# Designing a minibinder against a Streptomyces 2'-5' RNA ligase family protein

A tryptophan stands out on the N-terminal loop of this target, a 2'-5' RNA ligase family protein from Streptomyces, in a site that also includes several other aromatic rings. The starting binder had 65 residues and three helices. Every structure and binding outcome here was computed, not measured.

Target: MRGRTVGSGWAHALGETALTILLPDADPLIREDFPAHVSVLFPFLHRDRIDPSVRRRLGELMRTHEPFGLTFSEFGRYPGVLYLDPWPADPVRALTKSVVEAWPECAPYRGIFGEDGLQPHLTLANSLGPEAAPAVYDALEAALAPLLPLTVTVRHVTLVTWDGTAWRDTERFALGTGSPVQGP

Starting binder: LSPIQQFIAEERAEIELLSPEEMADIVDFLRGELKNNPGNYSEKEQAEMRAFKKELQQYLIAYQL

Predicted complex (target, then binder):
């Protein structure tokens, strides 16, 4: 009885946002239109809820996290997806935890994967099709393996907004040493 | 097959035809039943429900930012 279409893309709502780590040094590995990234929190607040006080709070929050390194060396697979695991993952999980604690209404991935969401990952391809044969993944891994390992330094988190047709960079929030001012 | 087992078998057979919205609806249904009505299902049925939920969750990863 159900009429369905094969594997079409997810419809995003206008003004939906995400917090992500953009990794331009990894862009040569990417087989999709959206650049290399590791998600921190998707979805975040709708853009109409992101006023100067929210932006100030994000800035303050991100500055409590120090910059960190990530190394990518190991492939992983989900149906239709090839990805890389970041090492270490815990600094990324710490960013997500801080944001979710500040905005508990923003469940990672709308709660689809439970409260903890997904482990941090760098998607290389996500349009392979849910029934892609192992040889498809093997070929991509073989082509990309010579470019690994890749090490990057994470220095900011980027807010991206869905404008109705594409994700747009709207603001960056720098990480920092977070040294508190000594009180009187 | 029980009604829930037949439902799972039919949806799994057409899994590549499910939209991401349909997959998410099924995940939410299975989560809700396992949380609120576990006594409606045998241990075997509950295990099959958790396994199918996890399988759909894997497919949904392709659609996430």
């Amino acid at each position: 009885m159900r009429g369905r279409t094969v594997g079409s893309g997810w419809a995003h709502a206008l003004g939906e946002t995400a917090l992500t780590i953009l990794l331009p040094d990894a862009d040569p590995l990417i087989r999709e239109d959206f650049p290399a990234h590791v998600s921190v929190l998707f979805p975040f607040l709708h853009r109409d809820r992101i006023d100067p006080s929210v932006r100030r709070r994000l800035g303050e929050l991100m500055r409590t996290h120090e910059p960190f390194g990530l190394t990518f060396s190991e492939f992983g697979r989900y149906p239709g997806v090839l990805y890389l695991d970041p090492w270490p993952a815990d600094p990324v999980r710490a960013l997500t935890k801080s944001v979710v604690e500040a905005w508990p209404e923003c469940a990672p991935y709308r709660g689809i994967f439970g409260e903890d969401g997904l482990q941090p990952h760098l998607t290389l391809a996500n349009s392979l099709g849910p029934e892609a044969a192992p040889a498809v993944y093997d070929a991509l891994e073989a082509a990309l393996a010579p470019l690994l390992p890749l090490t990057v330094t994470v220095r900011h988190v980027t807010l991206v907004t869905w404008d109705g047709t594409a994700w747009r960079d709207t603001e960056r929030f720098a990480l920092g040493t977070g040294s508190p001012v000594q009180g009187p | 097959l029980s009604p829930i087992q037949q439902f799972i078998a039919e949806e799994r057979a057409e899994i590549e035809l499910l939209s991401p919205e349909e997959m998410a609806d099924i995940v939410d249904f299975l989560r809700g039943e396992l949380k609120n009505n576990p006594g409606n299902y045998s241990e075997k049925e509950q295990a099959e429900m958790r396994a199918f939920k996890k399988e759909l969750q894997q497919y949904l990863i392709a659609y996430q930012l």

Each variant was compared with the baseline, the best design up to that point.

## P20V/E22D

On the binder's second helix, Pro20 rested against target Trp10, and Glu22 formed a salt bridge with target Arg2. P20V/E22D was predicted to weaken binding. The variant could not be placed reliably on the target, so contacts offered no explanation.

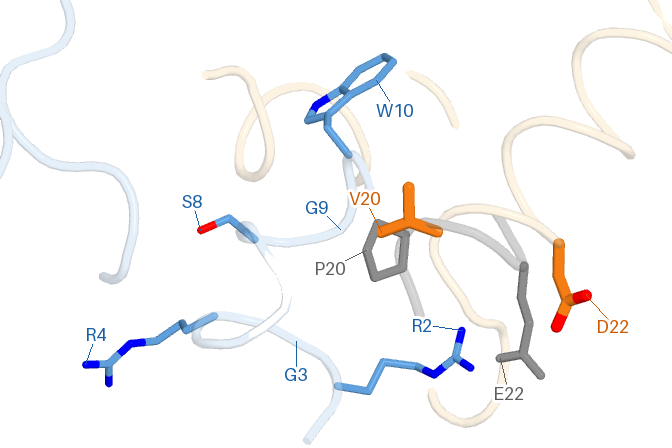
P20V/E22D near target Arg2 and Trp10, with old side chains in gray, new ones in orange and target residues in blue. Throughout, dashed lines are the polar contacts of just the one model drawn; some don't hold up in repeat predictions, and the text doesn't count them.

## R31Q/Q64M

Binder Arg31, in helix 2, hydrogen-bonded to the target's Gly111 backbone, while Gln64, in the tail, lay against target Tyr109 and Phe113. With R31Q/Q64M, the modelled binder appeared to bind more tightly and became the baseline. Gln31 bonded to both Gly111 and Gly114, and Met64 added target Trp10 to its neighbors. Flexible, nonpolar methionine plausibly suits these rings, although either swap could account for the gain.

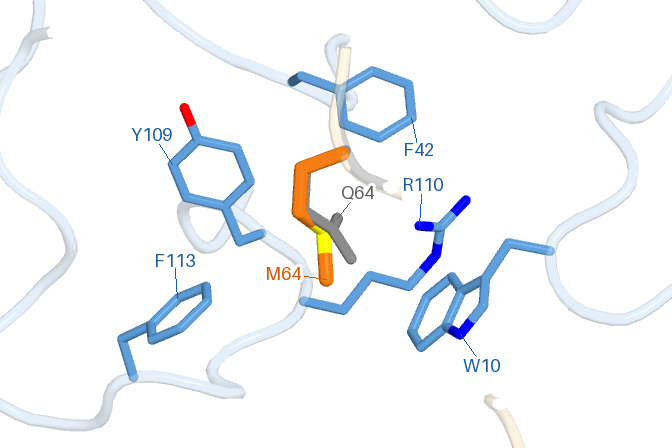
Q64M among target Trp10, Phe42, Tyr109 and Phe113.

## E22L/L65D

Binder Glu22 now had no stable partner. The terminal Leu65 nestled among target Phe34, Phe42 and Trp167, its backbone bonded to Ser39. The computed call on E22L/L65D was worse. Leu22 found no partner either, and Asp65 only grazed target His37, Thr123 and Asn126. A carboxylate is probably too costly to strip of water in this aromatic pocket.

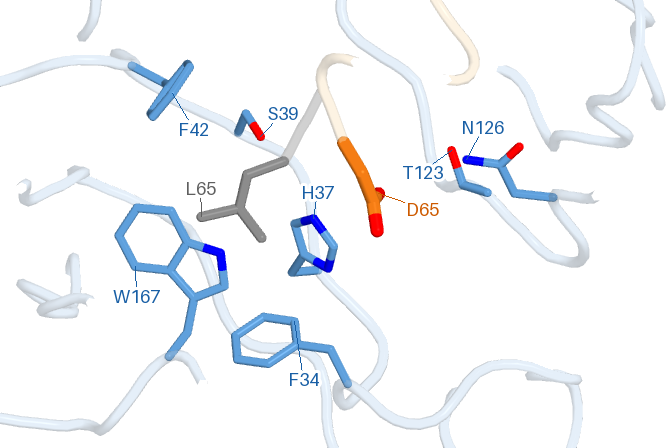
L65D near target Phe34, His37, Phe42 and Trp167.

## E16N/I61L

Binder Glu16, in helix 1, sat near the like-charged target Glu131, and Ile61, in helix 3, touched target Tyr78, Phe113 and Leu118. With E16N/I61L in place, the complex was expected to be less stable. Asn16 hydrogen-bonded to Glu131 and Leu61 kept the same neighbors, so the contacts did not explain the decline.

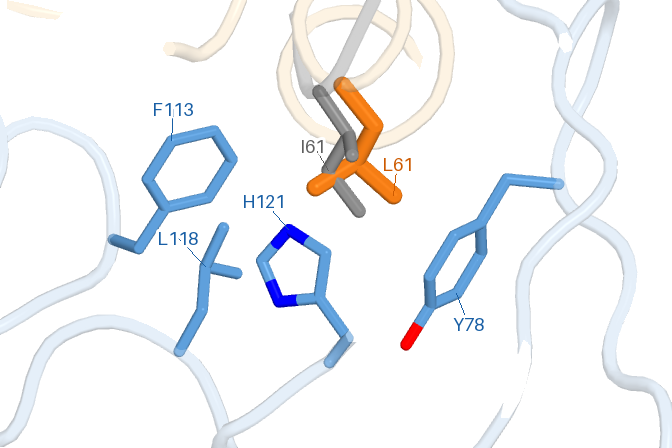
I61L beside target Tyr78, Phe113 and Leu118.

## E11K/L18K

Neither binder Glu11, in helix 1, nor Leu18, in the following loop, held a lasting contact in this baseline. E11K/L18K left predicted binding essentially unchanged and was not kept. Neither lysine engaged the target, which probably explains the tolerance.

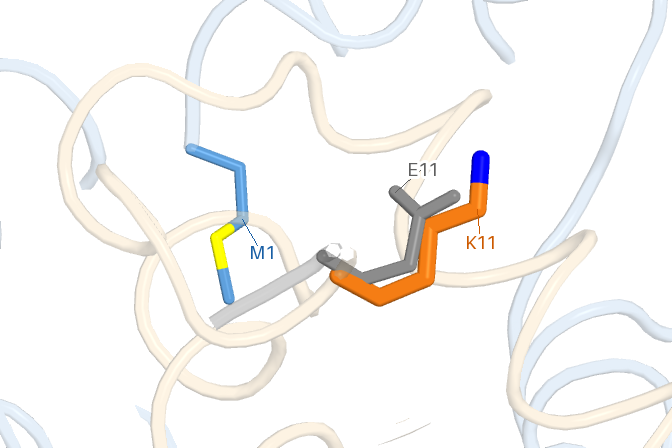
E11K with target Met1.

## E14N/A62L

Binder Glu14, in helix 1, had no regular partner, whereas the backbone of Ala62, in helix 3, bonded to target Asn126. With E14N/A62L, the modelled binder appeared to bind far less tightly. No dependable binding arrangement emerged. Leucine may be too bulky where the backbone approaches the target so closely, though this swap was not tested alone.

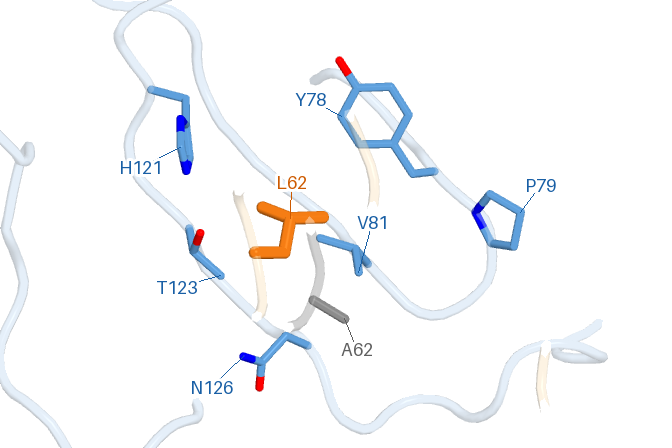
A62L near target Tyr78, Val81, His121 and Asn126.

## E21Y/I61T

Binder Glu21, in helix 2, brushed target Val6, Ser8 and Trp10, and Ile61 occupied the Tyr78, Phe113 and Leu118 patch. For E21Y/I61T, the predicted call was worse. Tyr21 lay against Trp10 and bonded to the target's Ala11 backbone, while Thr61 retained its neighbors. Placing a hydroxyl in a hydrophobic patch may have outweighed the added contacts.

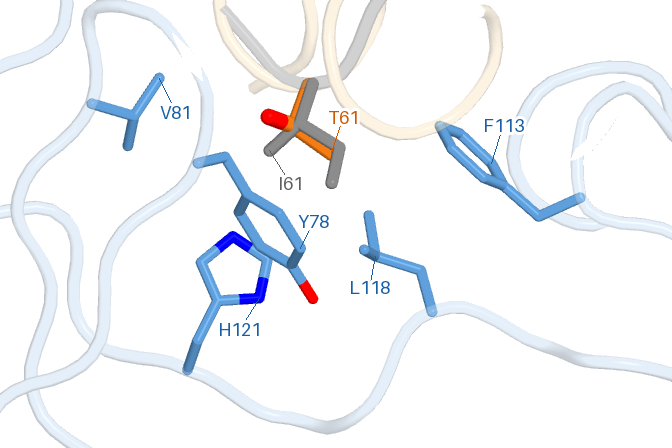
I61T among target Tyr78, Phe113 and Leu118.

## D28E/L65K

Binder Asp28, in helix 2, just reached target Ile112, and Leu65 filled the aromatic pocket. Once the binder acquired D28E/L65K, the computed complex was less stable. Glu28 made fuller contact with Ile112, but Lys65 merely skimmed target His37, Ser39 and Asn126. The pocket seemed no more hospitable to positive charge than to negative.

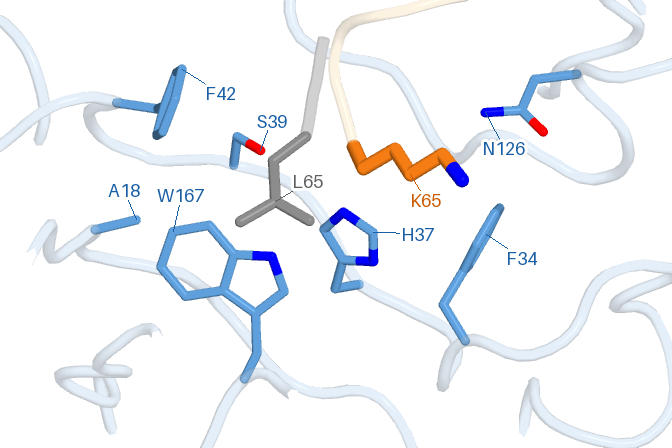
L65K near target Phe34, Ser39, Phe42 and Trp167.

## P20A/M64F

Binder Pro20 and Met64 both touched target Trp10, with Met64 also meeting Tyr109 and Phe113. P20A/M64F was predicted to leave binding about the same and was set aside. Ala20 still met Trp10, and Phe64 added target Phe42 and Ile112. Binder Ala24 and Val27 lost contact with Ile112, however, so the larger ring may simply have traded one set of contacts for another.

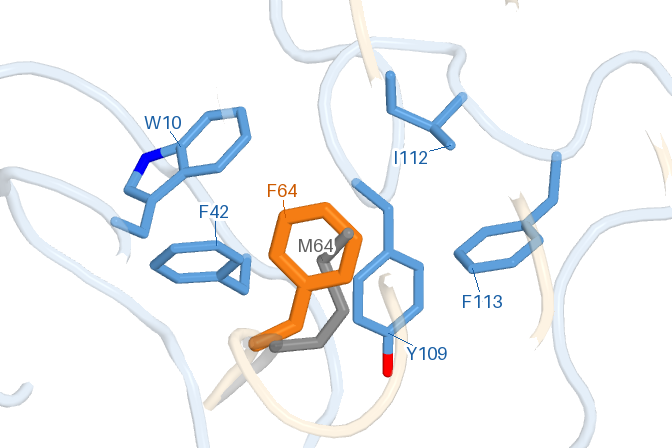
M64F among target Trp10, Phe42, Tyr109, Ile112 and Phe113.

## E16K/I61V

Binder Glu16 still faced target Glu131, and Ile61 still met Tyr78, Phe113 and Leu118. With E16K/I61V, the binder appeared in the model to bind more tightly, and both swaps were carried forward. Lys16 lay against Glu131, and Val61 kept all three neighbors. Relief of charge repulsion may have helped, but asparagine had also removed that charge without an overall gain, so valine's compact fit may matter too.

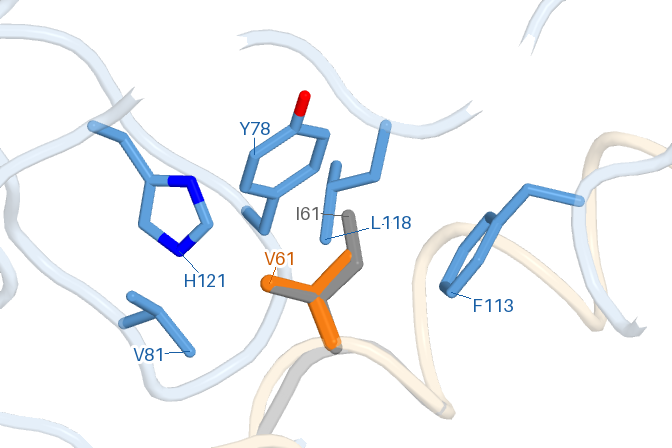
I61V beside target Tyr78, Phe113 and Leu118.

## P20A/Y59R

Binder Pro20 touched target Trp10, and Tyr59, in helix 3, leaned on target Pro79 and Pro130. The computed call on P20A/Y59R was better, making it the baseline. Arg59 kept both proline contacts and formed a salt bridge with target Glu131. Ala20, which unlike proline has a backbone NH, bonded to the target's Ser8 backbone, and binder Lys16 and Glu21 bonded to the backbones of Gly7 and Ala11. P20A's earlier neutral showing hints at a role for arginine, but the partner swap differed.

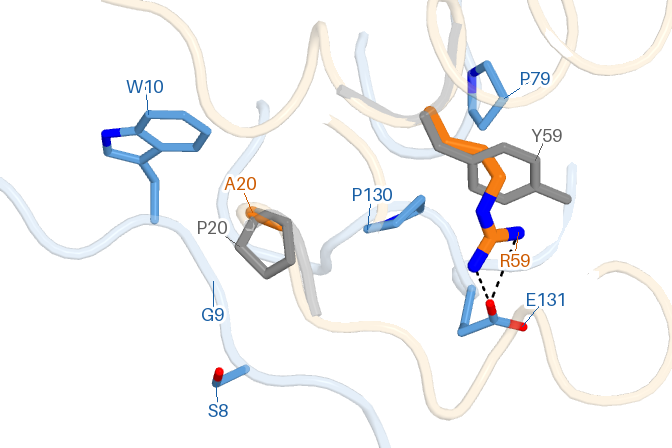
P20A/Y59R with target Ser8, Trp10, Pro79, Pro130 and Glu131.

## E22L/L65Y

Binder Glu22 had regained its salt bridge to target Arg2, and Leu65 touched target Phe34, His37, Phe42 and Trp167. Given E22L/L65Y, the complex was expected to be less stable. Leu22 gave up the bridge and met target Arg4, while Tyr65 reached Ala18 and Val160 but left Phe34. The lost charge pair or an awkwardly large ring could be responsible.

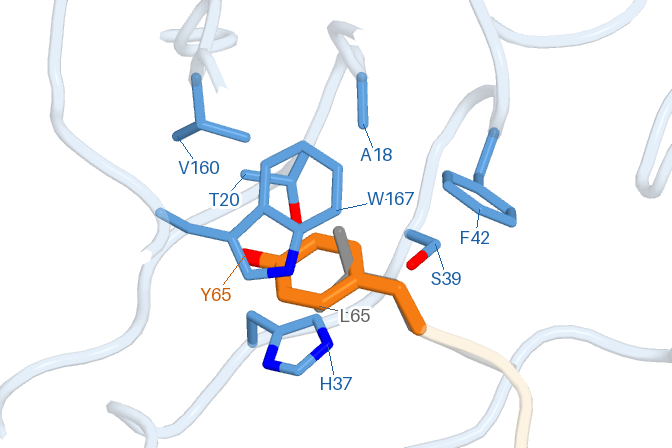
L65Y near target Ala18, His37, Phe42, Val160 and Trp167.

## Q57E/R59V

Binder Gln57, in helix 3, bonded to the target's Ile112 backbone and touched Phe113, while Arg59 paired with Glu131. Q57E/R59V was predicted to weaken binding greatly. Glu57 retained only Phe113 and Val59 only Pro79, and binder Lys16 also left Glu131. Glutamate lacks glutamine's hydrogen-bond donor and valine cannot form a salt bridge, so two polar anchors probably failed together.

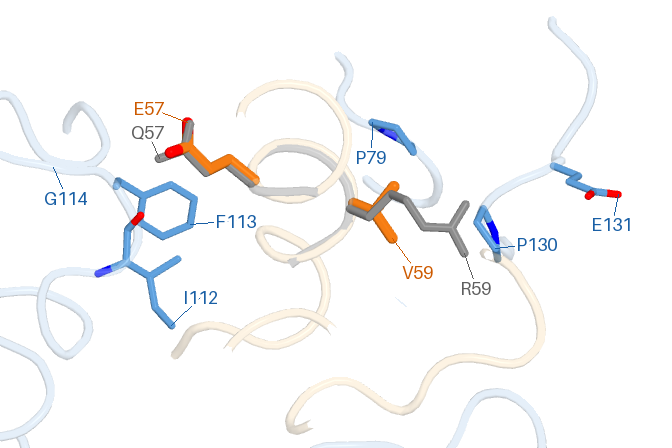
Q57E/R59V with target Pro79, Ile112, Phe113 and Glu131.

## Q57L/V61W

Binder Gln57 held the target's Ile112 backbone, and Val61 sat against Tyr78, Phe113 and Leu118. With Q57L/V61W, the modelled binder appeared to bind much less tightly. Leu57 touched Ile112 without the hydrogen bond. Trp61 left Phe113 and extended toward target Val81, Tyr83, Gln119 and His121, and binder Gln31 lost both its bonds. The bulky indole may have pried the binder from this loop.

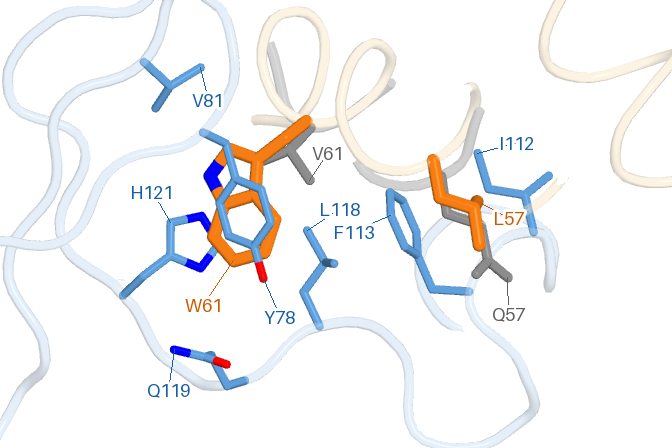
Q57L/V61W with target Tyr78, Ile112, Phe113, Leu118 and His121.

## K16T/Q57M

Binder Lys16 touched target Glu131 and bonded to the Gly7 backbone, while Gln57 bonded to Ile112. For K16T/Q57M, the predicted call was worse. Thr16 and Met57 stayed against Glu131 and Phe113, respectively, but both hydrogen bonds disappeared. Every replacement of Gln57 had lost its bond and accompanied a decline, suggesting that the amide matters.

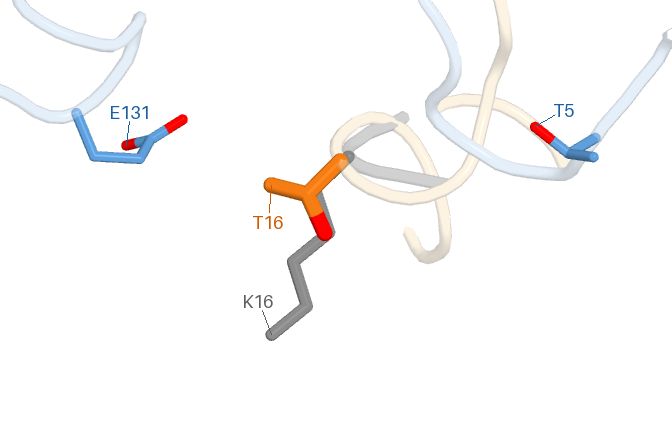
K16T with target Thr5 and Glu131.

## Q58H/L65I

Binder Gln58, in helix 3, rested on target Tyr78 and Pro79, and Leu65 sat in its pocket. Assuming the binder acquired Q58H/L65I, the complex was expected to be about as stable as before, so the baseline stood. His58 and Ile65 preserved their predecessors' contacts, and the Ile65 backbone added a bond to target Tyr109. Matching leucine's size and hydrophobicity apparently sufficed.

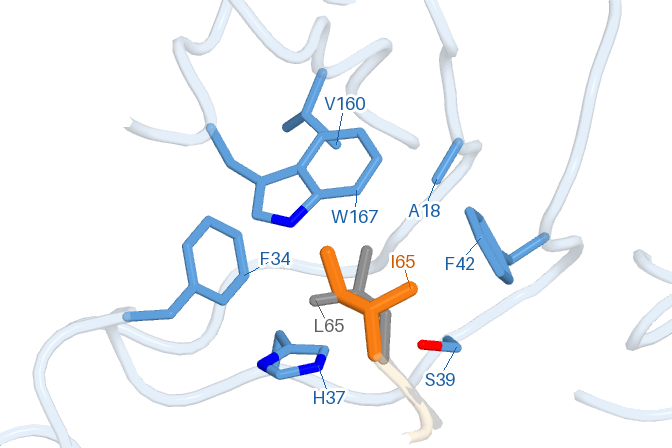
L65I among target Phe34, His37, Phe42 and Trp167.

## K16R/L17R

In helix 1, binder Lys16 contacted target Gly7 and Glu131, and Leu17 touched target Thr5. K16R/L17R left predicted binding roughly unchanged and was not adopted. Arg16 kept the positive charge beside Glu131, while Arg17 had no consistent partner. Backbone bonds to target Gly7, Ser8 and Ala11 vanished, suggesting that they contributed little.

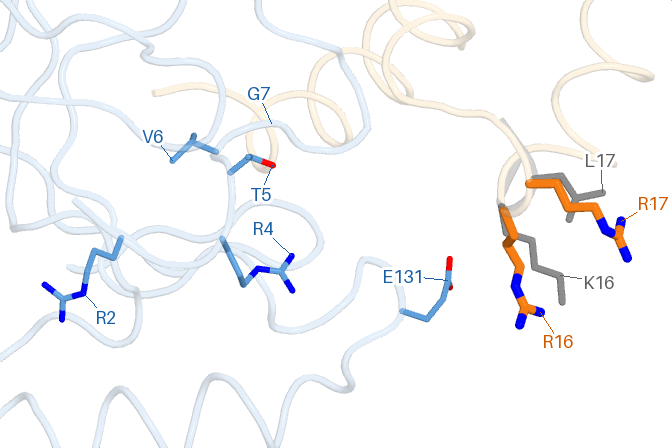
K16R/L17R near target Thr5, Gly7 and Glu131.

## E21A/L65K

Binder Glu21 touched target Trp10 and bonded to the Ala11 backbone, and Leu65 remained in the aromatic pocket. With E21A/L65K, the modelled binder appeared to bind less tightly. Ala21 lost both contacts, and Lys65 made only glancing ones, again consistent with a pocket that disfavors charge.

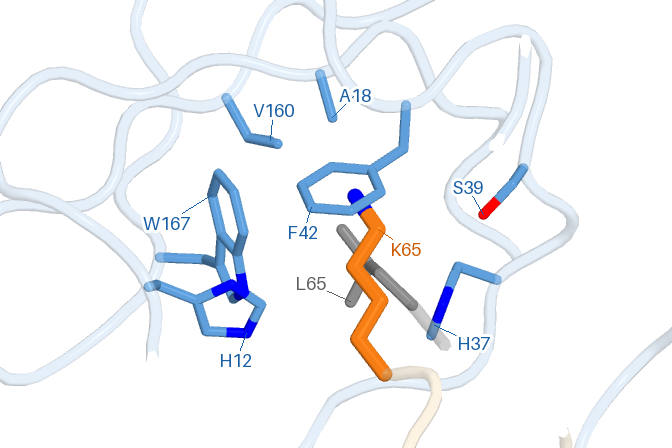
L65K near target His37, Ser39, Phe42 and Trp167.

## What the target wants from a binder

The best design combined E16K/P20A/R31Q/Y59R/I61V/Q64M. It was predicted to bind far better than the starting design, with a confidently modelled interface.

Final binder: LSPIQQFIAEERAEIKLLSAEEMADIVDFLQGELKNNPGNYSEKEQAEMRAFKKELQQRLVAYML

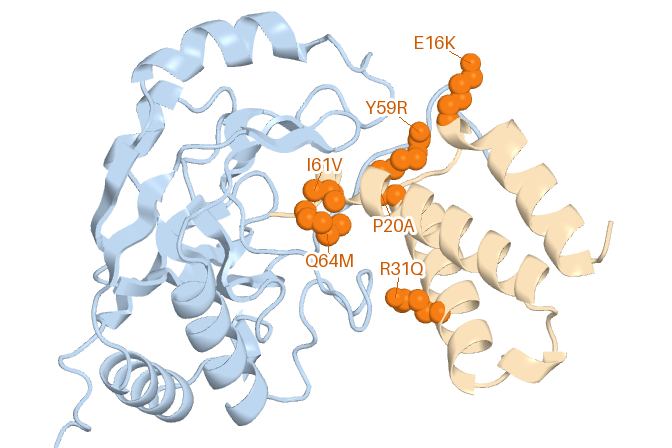
The whole final complex, with the target in pale blue, the binder in pale orange and side chains that differ from the start as orange spheres.

Because swaps came in pairs, individual preferences remain inferences. The predictions favor a hydrophobic binder tail: leucine or isoleucine at 65 among target Phe34, Phe42 and Trp167, and methionine or phenylalanine at 64 against Trp10, Tyr109 and Phe113. They favor small side chains nearby, with valine at 61 against target Tyr78, Phe113 and Leu118, and alanine at 62.

Around this core, they favor glutamines at binder positions 31 and 57 to bond with the target backbone from Gly111 to Gly114, and positive charges at 16 and 59 beside target Glu131. Alanine at 20 fits against target Trp10. The changes to avoid, by these predictions, are charge or a tyrosine ring at 65, extra bulk at 61 or 62, and loss of the amide at 57.